Biochemist: An arginine stands out at this site, set on a helix between another arginine and a histidine. It belongs to our target, an Arcobacter acyl-[acyl-carrier-protein]--UDP-N-acetylglucosamine O-acyltransferase, or possibly one domain of it.

The target sequence is: MGYVHLGHDVIIGNHCILANAATLAGHVELGDYVVVGGMTPIHQFIHIGDYAMIGGASALAQDVPPFCMAEGNRANLRGLNLTGLRRHLEREDINALKSAYRDLFESGQPLKETASRLLEETKNHYVNDLCDFVLKTKRGIPFERKNNDK

The starting antibody Fv is: VH: QVQLVQSGAEVKKPGASVKVSCRASGYTVRNYAMSWVRQAPGQGLEWMGWINPFVILTDYSQKLQGRVTMTTDTSTNTVYMELRTLQSDDTAVYYCARLEQWFSASLDDDDEDVWGQGTTVTVSS VL: DVVMTQSPLSLPVTLGQPASISCRSSQSLQSDYGINYLNWFQQGPGQSPRRLIYKASKRDSGVPDRFSGSGSGTDFTLKISRVEAEDVGVYYCMQDLETRLTFGGGTKVEIK

A model of the two together, with the target as the first chain:
């Protein structure tokens, strides 16, 4: 791709897609099957988990968990990357991730306490991966509470 | 219901260009990749490329690189494929298709492939 | 690019009898998580293609259970347990592990 720029000490997993003018600052780490949209700068020390997808013309200042979609300037989580998950996971696993995503990012409960609880309660490998990422984040995770008075 | 409706048949001379439209209904083109696949008379399917508006990325088959351009118009929910410098062996039926791929964006649970009806392009002198 | 090779190229079958179509890829289509990125498409005469099978073995909604897919890695098979008249057409395998998609050459199923 033209004009992709990688800072020092960047780690990129397998099968990643970096679109035109994606710019990774120093110490950025990408998991496997990550898509970084075009014209998207990523701040230094950011971690992006497996199967995450970042929309084009975004600006990323915080970590993006595996299986999630983010976009915007400043980028926020938009939900799970459902198209990628349907190609990668079985319905049972996707449903487990939907439930975990809701508890972590849409419930209003404390993020790290919820992740610790889910790790103890679930045997699902993918939910464990999501929760481990949340517990290890140094830059935080950009999410908005999804409580629309219904 | 999700549908893809393509523009009508075209007859072109060698050296001309063709631009085929693919109008979507029932979903938003910005949220999915769209592939174009062509089929010459009596031949198999040939993938031409895809456009992913969400991540602002295109990829084209190596054979067609430099001759094909895919674009979107989100205001009309339409995807376009333009093939330039046409030759007789570009005579084919051209399909747009929403094919679910691991690099497509989507927040909904719809996982069915969707194909347009096809557009016949004939290149003859 | 991943090369997809189908056999046979033509498959005349008797109504009610089974049919088997082979697809081989030039590299493994299996992800690190064990998922095979192999799809099967059906194209009836004069029609647009439609997907029958994804992830090598999963049937799409509305696909009759006489269609089954199997295989892993580089070798895949589509089976029709009892061919019906409506099954006439060309069948294509397609890989989508890599972003540049590739189709097999097709297998024409016809009633003899």
């Amino acid at each position: 791709m033209g004009y992709v720029h990688l800072g020092h000490d960047v780690i990129i997993g397998n099968h990643c897609i970096l679109a035109n003018a994606a710019t990774l600052a120093g110490h950025v780490e990408l998991g496997d099957y990550v898509v970084v949209g075009g014209m998207t700068p990523i701040h230094q020390f950011i971690h992006i988990g497996d199967y995450a997808m970042i929309g084009g013309a975004s600006a990323l200042a915080q970590d993006v968990p595996p299986f999630c979609m983010a976009e915007g300037n400043r980028a926020n989580l938009r939900g799970l990357n459902l198209t990628g998950l349907r190609r990668h996971l079985e319905r049972e696993d996707i449903n487990a991730l939907k439930s975990a995503y809701r508890d972590l990012f849409e419930s209003g409960q404390p993020l790290k306490e919820t992740a610790s609880r889910l790790l103890e309660e679930t045997k699902n490998h993918y939910v464990n991966d999501l929760c481990d990422f949340v517990l290890k984040t140094k830059r935080g995770i950009p999410f908005e509470r999804k409580n629309n008075d219904k | 219901q999700v549908q893809l409706v393509q523009s009508g048949a075209e007859v072109k001379k060698p050296g001309a260009s063709v631009k085929v439209s693919c109008r979507a209904s029932g979903y938003t083109v910005r949220n999915y990749a769209m592939s174009w696949v062509r089929q010459a008379p009596g031949q198999g399917l040939e993938w031409m490329g895809w456009i992913n508006p969400f991540v602002i990325l295109t990829d084209y088959s190596q054979k067609l690189q430099g001759r094909v351009t895919m674009t979107t118009d989100t205001s009309t929910n339409t995807v376009y494929m333009e093939l330039r410098t046409l030759q007789s062996d570009d005579t084919a039926v051209y399909y747009c298709a929403r094919l679910e791929q691991w690099f497509s964006a989507s927040l909904d649970d719809d996982d069915e492939d969707v194909w347009g009806q096809g557009t016949t392009v004939t290149v003859s002198s | 690019d991943v090369v997809m090779t189908q056999s046979p190229l033509s498959l005349p079958v008797t109504l009610g009898q089974p049919a088997s179509i082979s697809c081989r890829s030039s590299q493994s289509l299996q992800s690190d998580y064990g998922i095979n990125y192999l799809n099967w498409f059906q194209q009836g005469p004069g029609q647009s293609p439609r997907r029958l099978i994804y992830k090598a073995s999963k049937r799409d909604s509305g696909v009759p259970d006489r269609f089954s897919g199997s295989g892993s890695g580089t070798d895949f098979t589509l089976k029709i347990s009892r061919v019906e008249a409506e099954d006439v057409g060309v069948y294509y395998c397609m890989q989508d592990l890599e972003t540049r998609l590739t189709f097999g050459g097709g297998t024409k199923v016809e009633i003899k």

How do we read the comparisons?

Structural biologist: Structures and binding effects all come from a model, with nothing measured. Each variant is compared with the parent sequence, the best design so far. H: and L: mark the heavy and light chains, each numbered sequentially; target residues, such as that arginine, R87, have no prefix.

Biochemist: What does L:Y37N do?

Structural biologist: Predicted affinity is about the same, so the parent sequence stays. This CDR-L1 tyrosine rests against R87, while asparagine only grazes R87 and H88. The tyrosine's packing seems to add little in this setting.

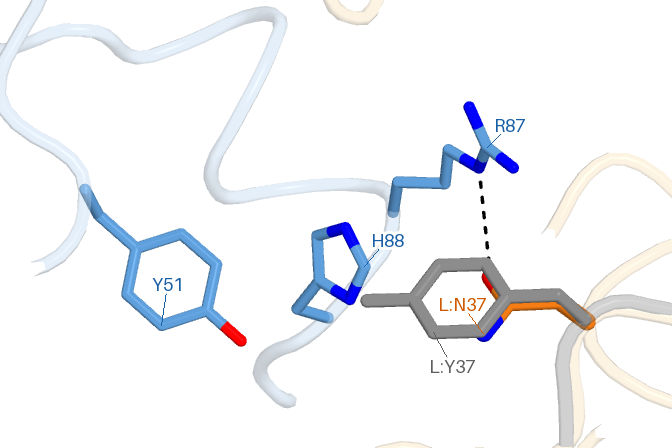
L:Y37N is shown near R87 and H88, with the old side chain gray, the new one orange and target residues blue. Only one of the repeated predictions is pictured each time, with dashes for its possible hydrogen bonds; only those that persist from model to model count as bonds in the text.

Biochemist: And H:S106N, in CDR-H3?

Structural biologist: It comes out level in the prediction and is not kept. Serine makes a backbone hydrogen bond with helix residue T83. Asparagine also bonds to T83 and packs against it, so one small polar residue may simply stand in for another.

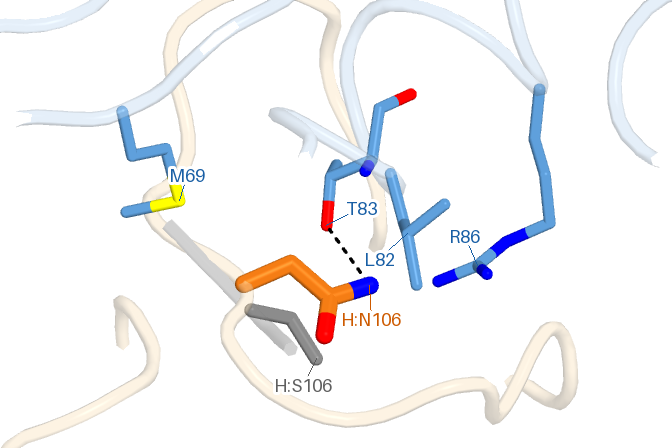
H:S106N is shown with target residues L82, T83 and R86.

Biochemist: What about H:V55T with L:K55R?

Structural biologist: That variant is predicted to bind worse, and it has no reliable pose. In the parent sequence, H:V55 of CDR-H2 sits against V35, G37 and M53, while L:K55 of CDR-L2 lies along R87 and bonds to the backbone of R86 and L89. A hydroxyl may suit the nonpolar patch poorly, or arginine may misfit the lysine's place; the two cannot be separated.

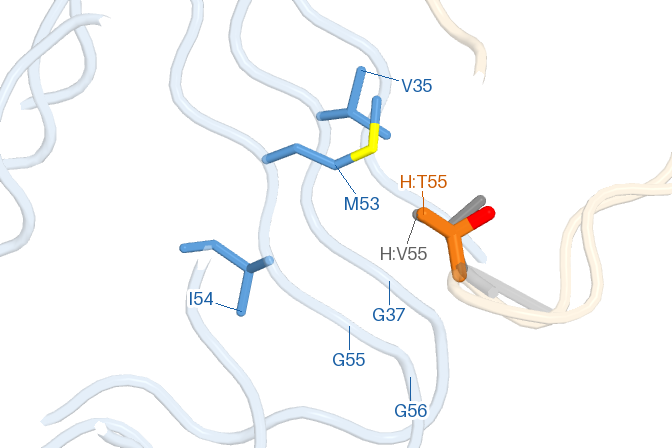
H:V55T is shown with target residues V35, G37 and M53.

Biochemist: How does H:L107N fare with L:Y37F?

Structural biologist: It comes out far ahead in the prediction and becomes the parent sequence. In CDR-H3, leucine's packing on M69 gives way to a hydrogen bond from asparagine to the R78 backbone. Phenylalanine, lacking tyrosine's hydroxyl, contacts H88 as well as R87. L:D96 and L:L97 gain backbone hydrogen bonds with R87, while H:E100 loses its own and L:K55 releases L89. Better seating around the helix is plausible, but neither substitution can claim the gain alone.

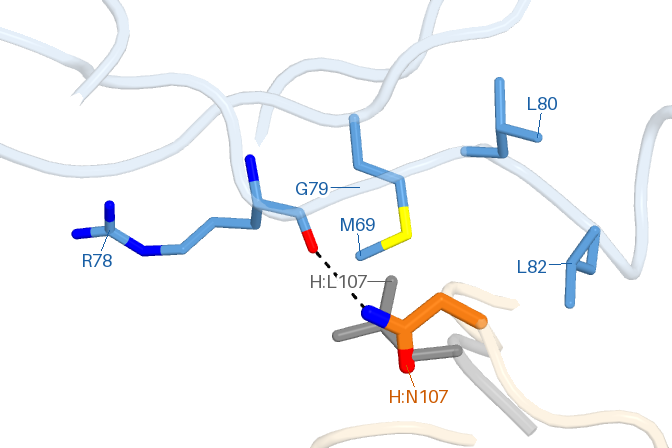
H:L107N is shown with target residues M69 and R78.

Biochemist: What happens with H:F103W?

Structural biologist: Predicted affinity is lower. Both rings pack from CDR-H3 onto I17, but with tryptophan L:D96 and L:L97 lose their bonds to R87, and L:R51 comes close to that like charge. The larger ring may shift the interface, despite new bonds to T83 and L89.

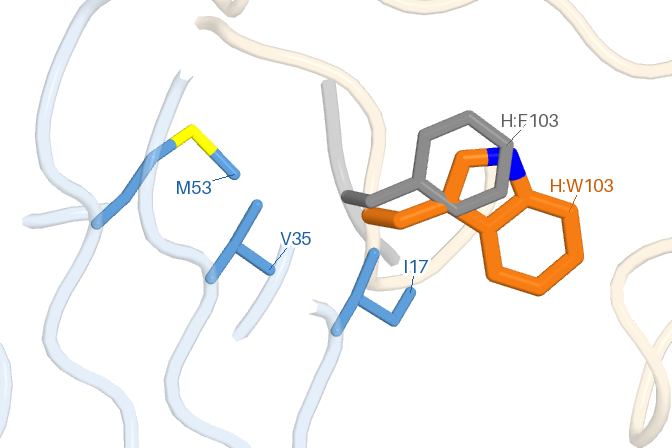
H:F103W is shown with target residues I17, V35 and M53.

Biochemist: And H:R30L together with L:F37E?

Structural biologist: The pair is inferior by the score. H:R30 in CDR-H1 forms a salt bridge with E71, whereas leucine finds no lasting partner. Glutamate gains a salt bridge to R87 but gives up the ring's contact with H88. The new charge pair apparently fails to cover the losses, though either substitution could be responsible.

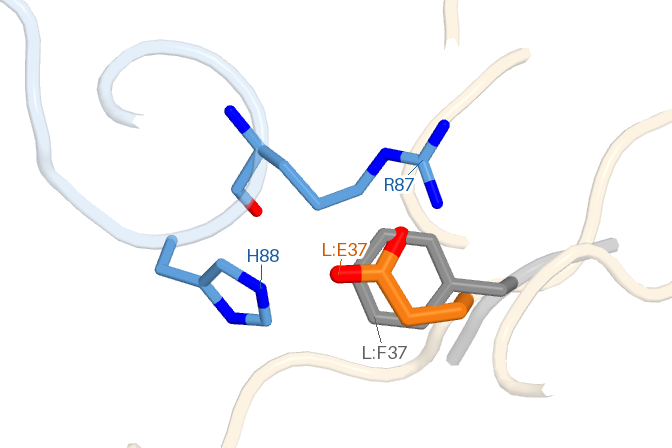
L:F37E is shown with target residues R87 and H88.

Biochemist: What comes of H:L57F with H:S104Q?

Structural biologist: This variant is predicted to bind much worse, and its placement is uncertain. In the parent sequence, H:L57 of CDR-H2 touches A19 and H:S104 of CDR-H3 touches T83. Both replacements are larger, so crowding is possible, but there are no dependable new contacts to check.

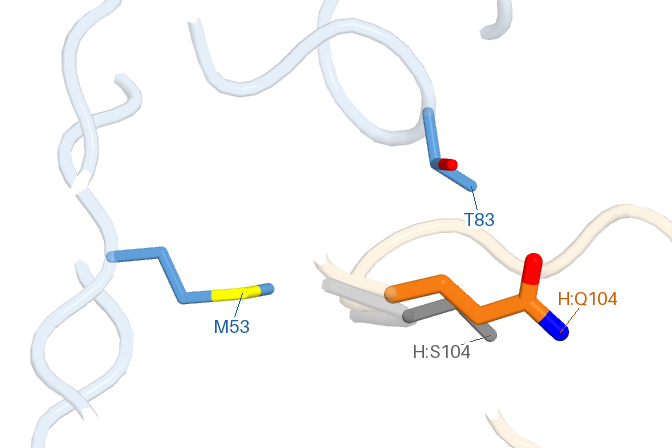
H:S104Q is shown with target residues M53 and T83.

Biochemist: How about H:I56D plus L:K55W?

Structural biologist: It falls far behind in the prediction, with no trustworthy pose. H:I56 in CDR-H2 lies against M39 and G56, where a charge could be costly to bury. Tryptophan cannot reproduce lysine's flexible reach along R87 to the R86 backbone. Either might explain the drop.

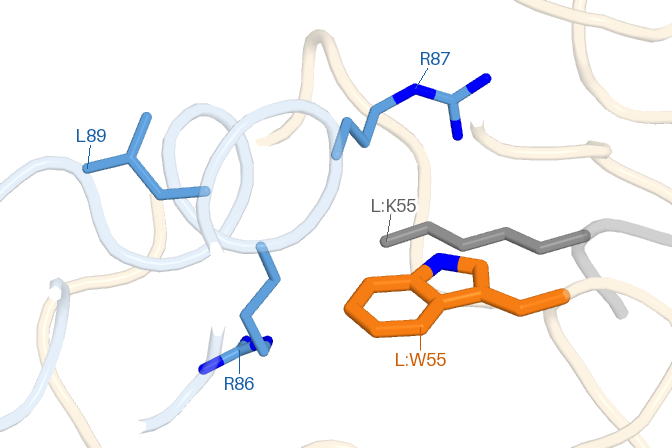
L:K55W is shown with target residues R86, R87 and L89.

Biochemist: What does H:S104M do by itself?

Structural biologist: Predicted affinity is much lower. Methionine keeps serine's contact with T83 and adds a backbone hydrogen bond there. Yet L:Y33 leaves H88 and L:L97 loses its bond to R87, even as L:D96 gains a salt bridge to it. I infer that a long side chain here disturbs the wider fit, which would also agree with the glutamine variant.

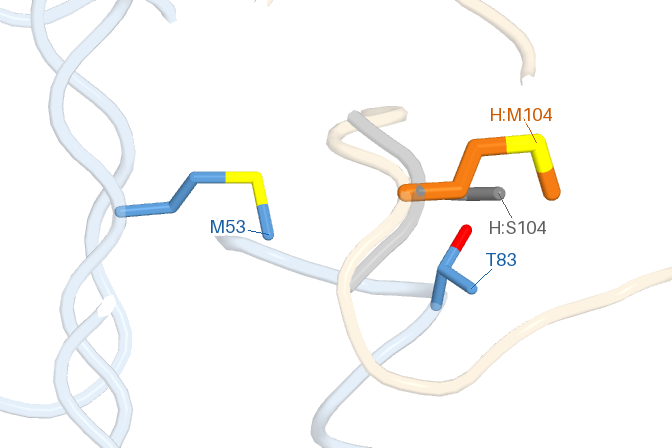
H:S104M is shown with target residues M53 and T83.

Biochemist: And L:D32Y, in CDR-L1?

Structural biologist: It is far inferior by the score. Aspartate hydrogen bonds to H15, while tyrosine merely brushes the target's Y33. The contacts of L:Y33 with H88 and L:L97 with R87 also go. A compact polar residue seems to position this loop better than a bulky ring.

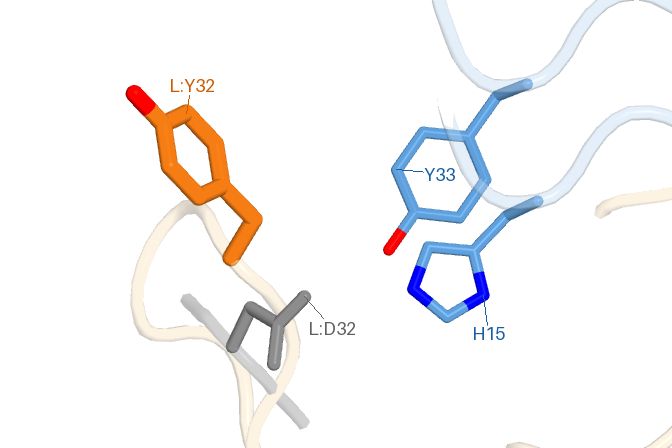
L:D32Y is shown with target residues H15 and Y33.

Biochemist: What about its neighbour, with L:Y33K?

Structural biologist: That variant is predicted to bind much better and takes over as the parent sequence. The tyrosine packs against the target's Y33 and H88; lysine keeps only H88. L:D32 now packs on and hydrogen bonds to the target's Y33, although L:D96 loses a backbone bond with R87. The slimmer side chain may make room for the aspartate.

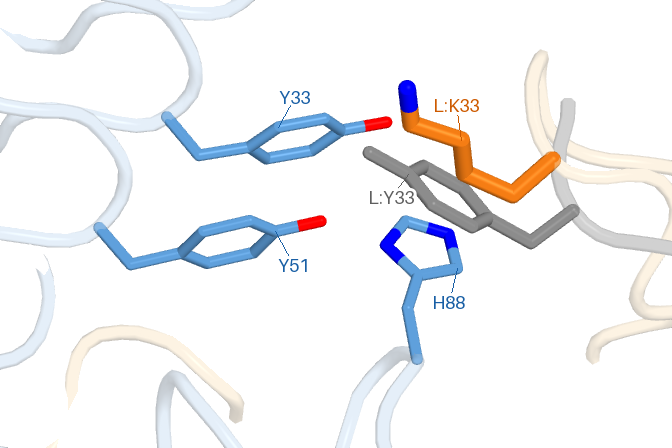
L:Y33K is shown with target residues Y33, Y51 and H88.

Biochemist: How does H:A33V compare?

Structural biologist: Predicted affinity is higher, and valine is carried into the parent sequence. Neither residue at this CDR-H1 position holds a contact with the target, so the contacts do not explain the gain. Firmer packing within the antibody is one guess.

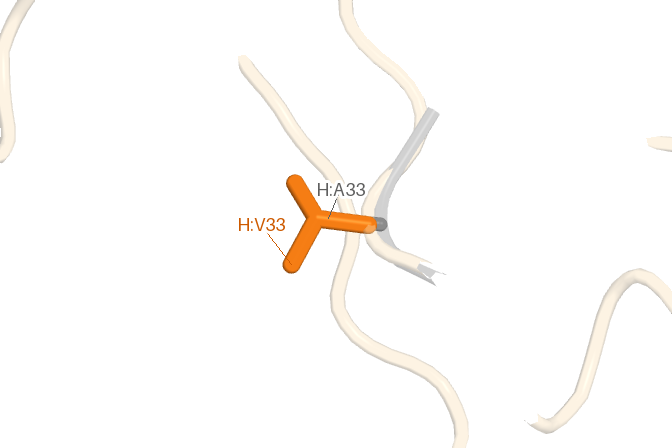
H:A33V is shown, with no target residue near enough to draw.

Biochemist: What about H:F103Y with H:N107R?

Structural biologist: The pair comes out behind in the prediction. Tyrosine still meets I17. Arginine retains the M69 contact and R78 backbone bond that asparagine has in this parent sequence, and adds packing on R78. However, H:S106 loses its backbone bond with T83. Extra bulk at either position may displace CDR-H3.

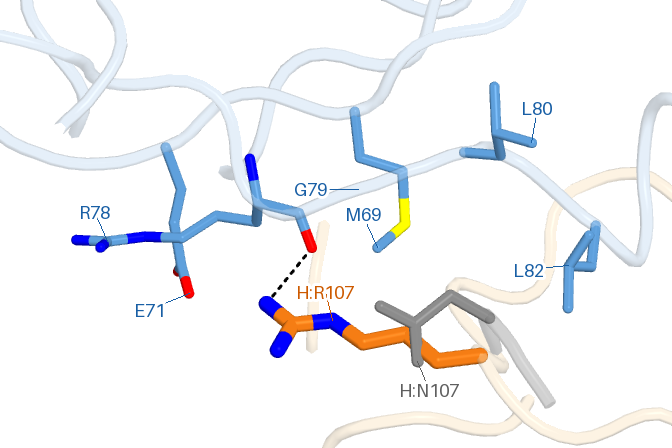
H:N107R is shown with target residues M69, E71 and R78.

Biochemist: And H:W102Q?

Structural biologist: It is predicted to bind worse. This CDR-H3 tryptophan spans I17, Y33, V35 and R87, with a backbone bond to G84; glutamine keeps only R87. H:S106 also lets go of L82 and T83, and H:N107 of M69. The broad ring probably both covers nonpolar surface and steadies the loop.

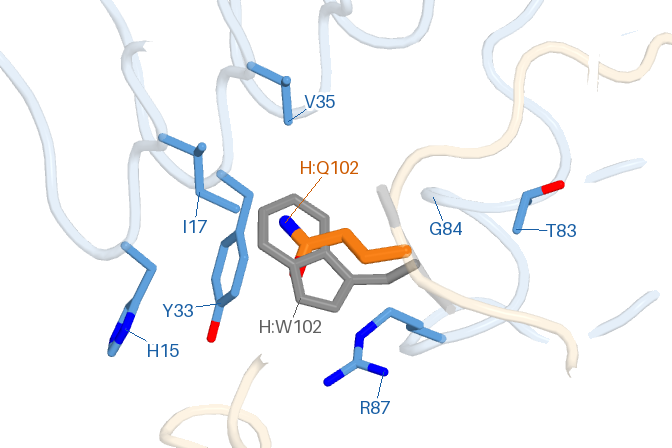
H:W102Q is shown with target residues I17, Y33, V35 and R87.

Biochemist: What happens with H:F54I and H:D108E?

Structural biologist: Together they are inferior by the score. In CDR-H2, phenylalanine covers M53, G55 and E71. Isoleucine keeps E71 and the backbone bond to G56, but trades M53 and G55 for M69. In CDR-H3, glutamate preserves aspartate's backbone bond with R86. A flat ring may lie better over glycine, though the longer acid could contribute to the drop too.

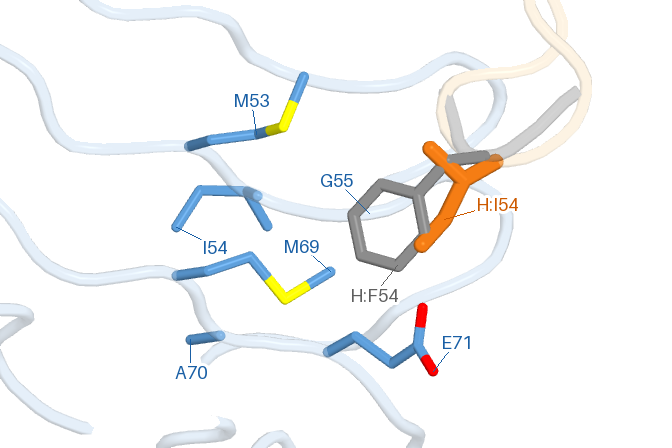
H:F54I is shown with target residues M53, G55, M69 and E71.

Biochemist: How does L:F37H fare?

Structural biologist: Predicted affinity is far lower. Histidine retains R87 but loses phenylalanine's contact with H88. L:S31 also leaves H88, and H:W102 loses its G84 bond while shifting onto H88. The nonpolar ring seems to support this arrangement, although asparagine's tie with tyrosine in the starting design suggests that the surroundings matter.

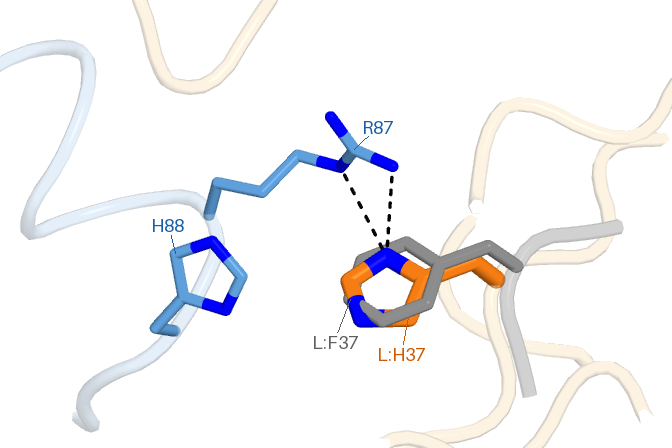
L:F37H is shown with target residues R87 and H88.

Biochemist: And H:V55N?

Structural biologist: It comes out far behind in the prediction. Asparagine keeps valine's G37 contact and backbone bond to G38, but loses V35 and M53. That suggests this patch needs a nonpolar side chain, consistent with the variant containing threonine.

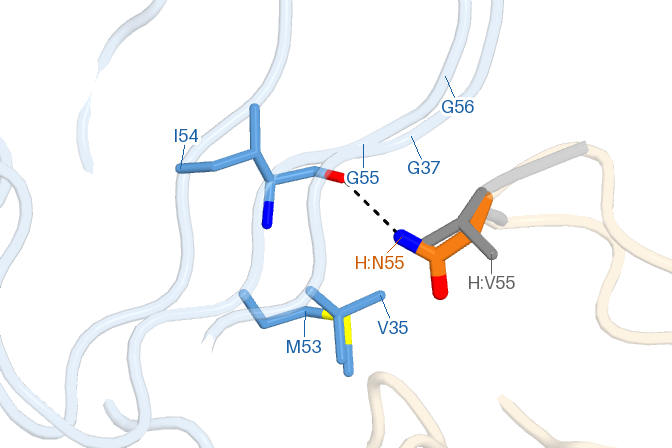
H:V55N is shown with target residues V35, G37 and M53.

Biochemist: Which design is best overall?

Structural biologist: The one carrying H:A33V, H:L107N, L:Y33K and L:Y37F. Its predicted affinity is much higher than at the start, and its interface is modelled with confidence.

Its sequence is: VH: QVQLVQSGAEVKKPGASVKVSCRASGYTVRNYVMSWVRQAPGQGLEWMGWINPFVILTDYSQKLQGRVTMTTDTSTNTVYMELRTLQSDDTAVYYCARLEQWFSASNDDDDEDVWGQGTTVTVSS VL: DVVMTQSPLSLPVTLGQPASISCRSSQSLQSDKGINFLNWFQQGPGQSPRRLIYKASKRDSGVPDRFSGSGSGTDFTLKISRVEAEDVGVYYCMQDLETRLTFGGGTKVEIK

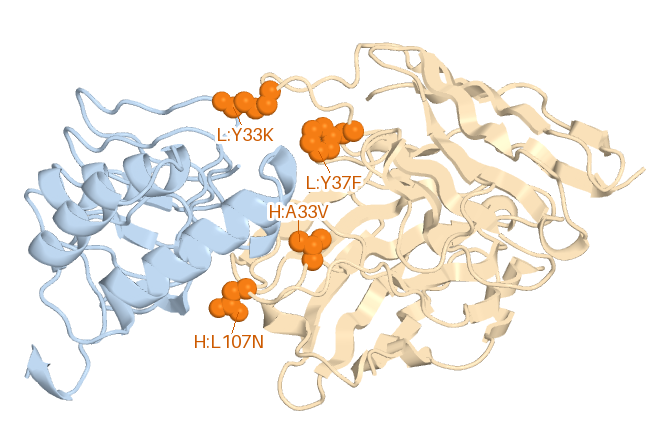
The final complex is shown with the target pale blue, the binder pale orange and side chains that differ from the start as orange spheres.

Biochemist: So what does this target want from a binder?

Structural biologist: The predictions favor nonpolar cover over I17, V35 and M53: a broad ring at H:W102, phenylalanine at H:F103 and valine at H:V55. They favor a small residue at H:S104 beside T83, compact polar L:D32 next to slender L:K33, and valine at H:V33 away from the interface. L:F37 against R87 and H88 and H:N107 at the R78 backbone are favored as a pair.

The best model also keeps H:F54 over G55, L:K55 along R87, and salt bridges from H:R30 to E71, H:E100 to R86, H:D109 to K98 and L:K58 to E90, though none is tested alone. The predictions argue against polar replacements for H:V55, H:W102 or L:F37, and against added bulk at H:F103, H:S104 or L:D32, even where it brings a new contact.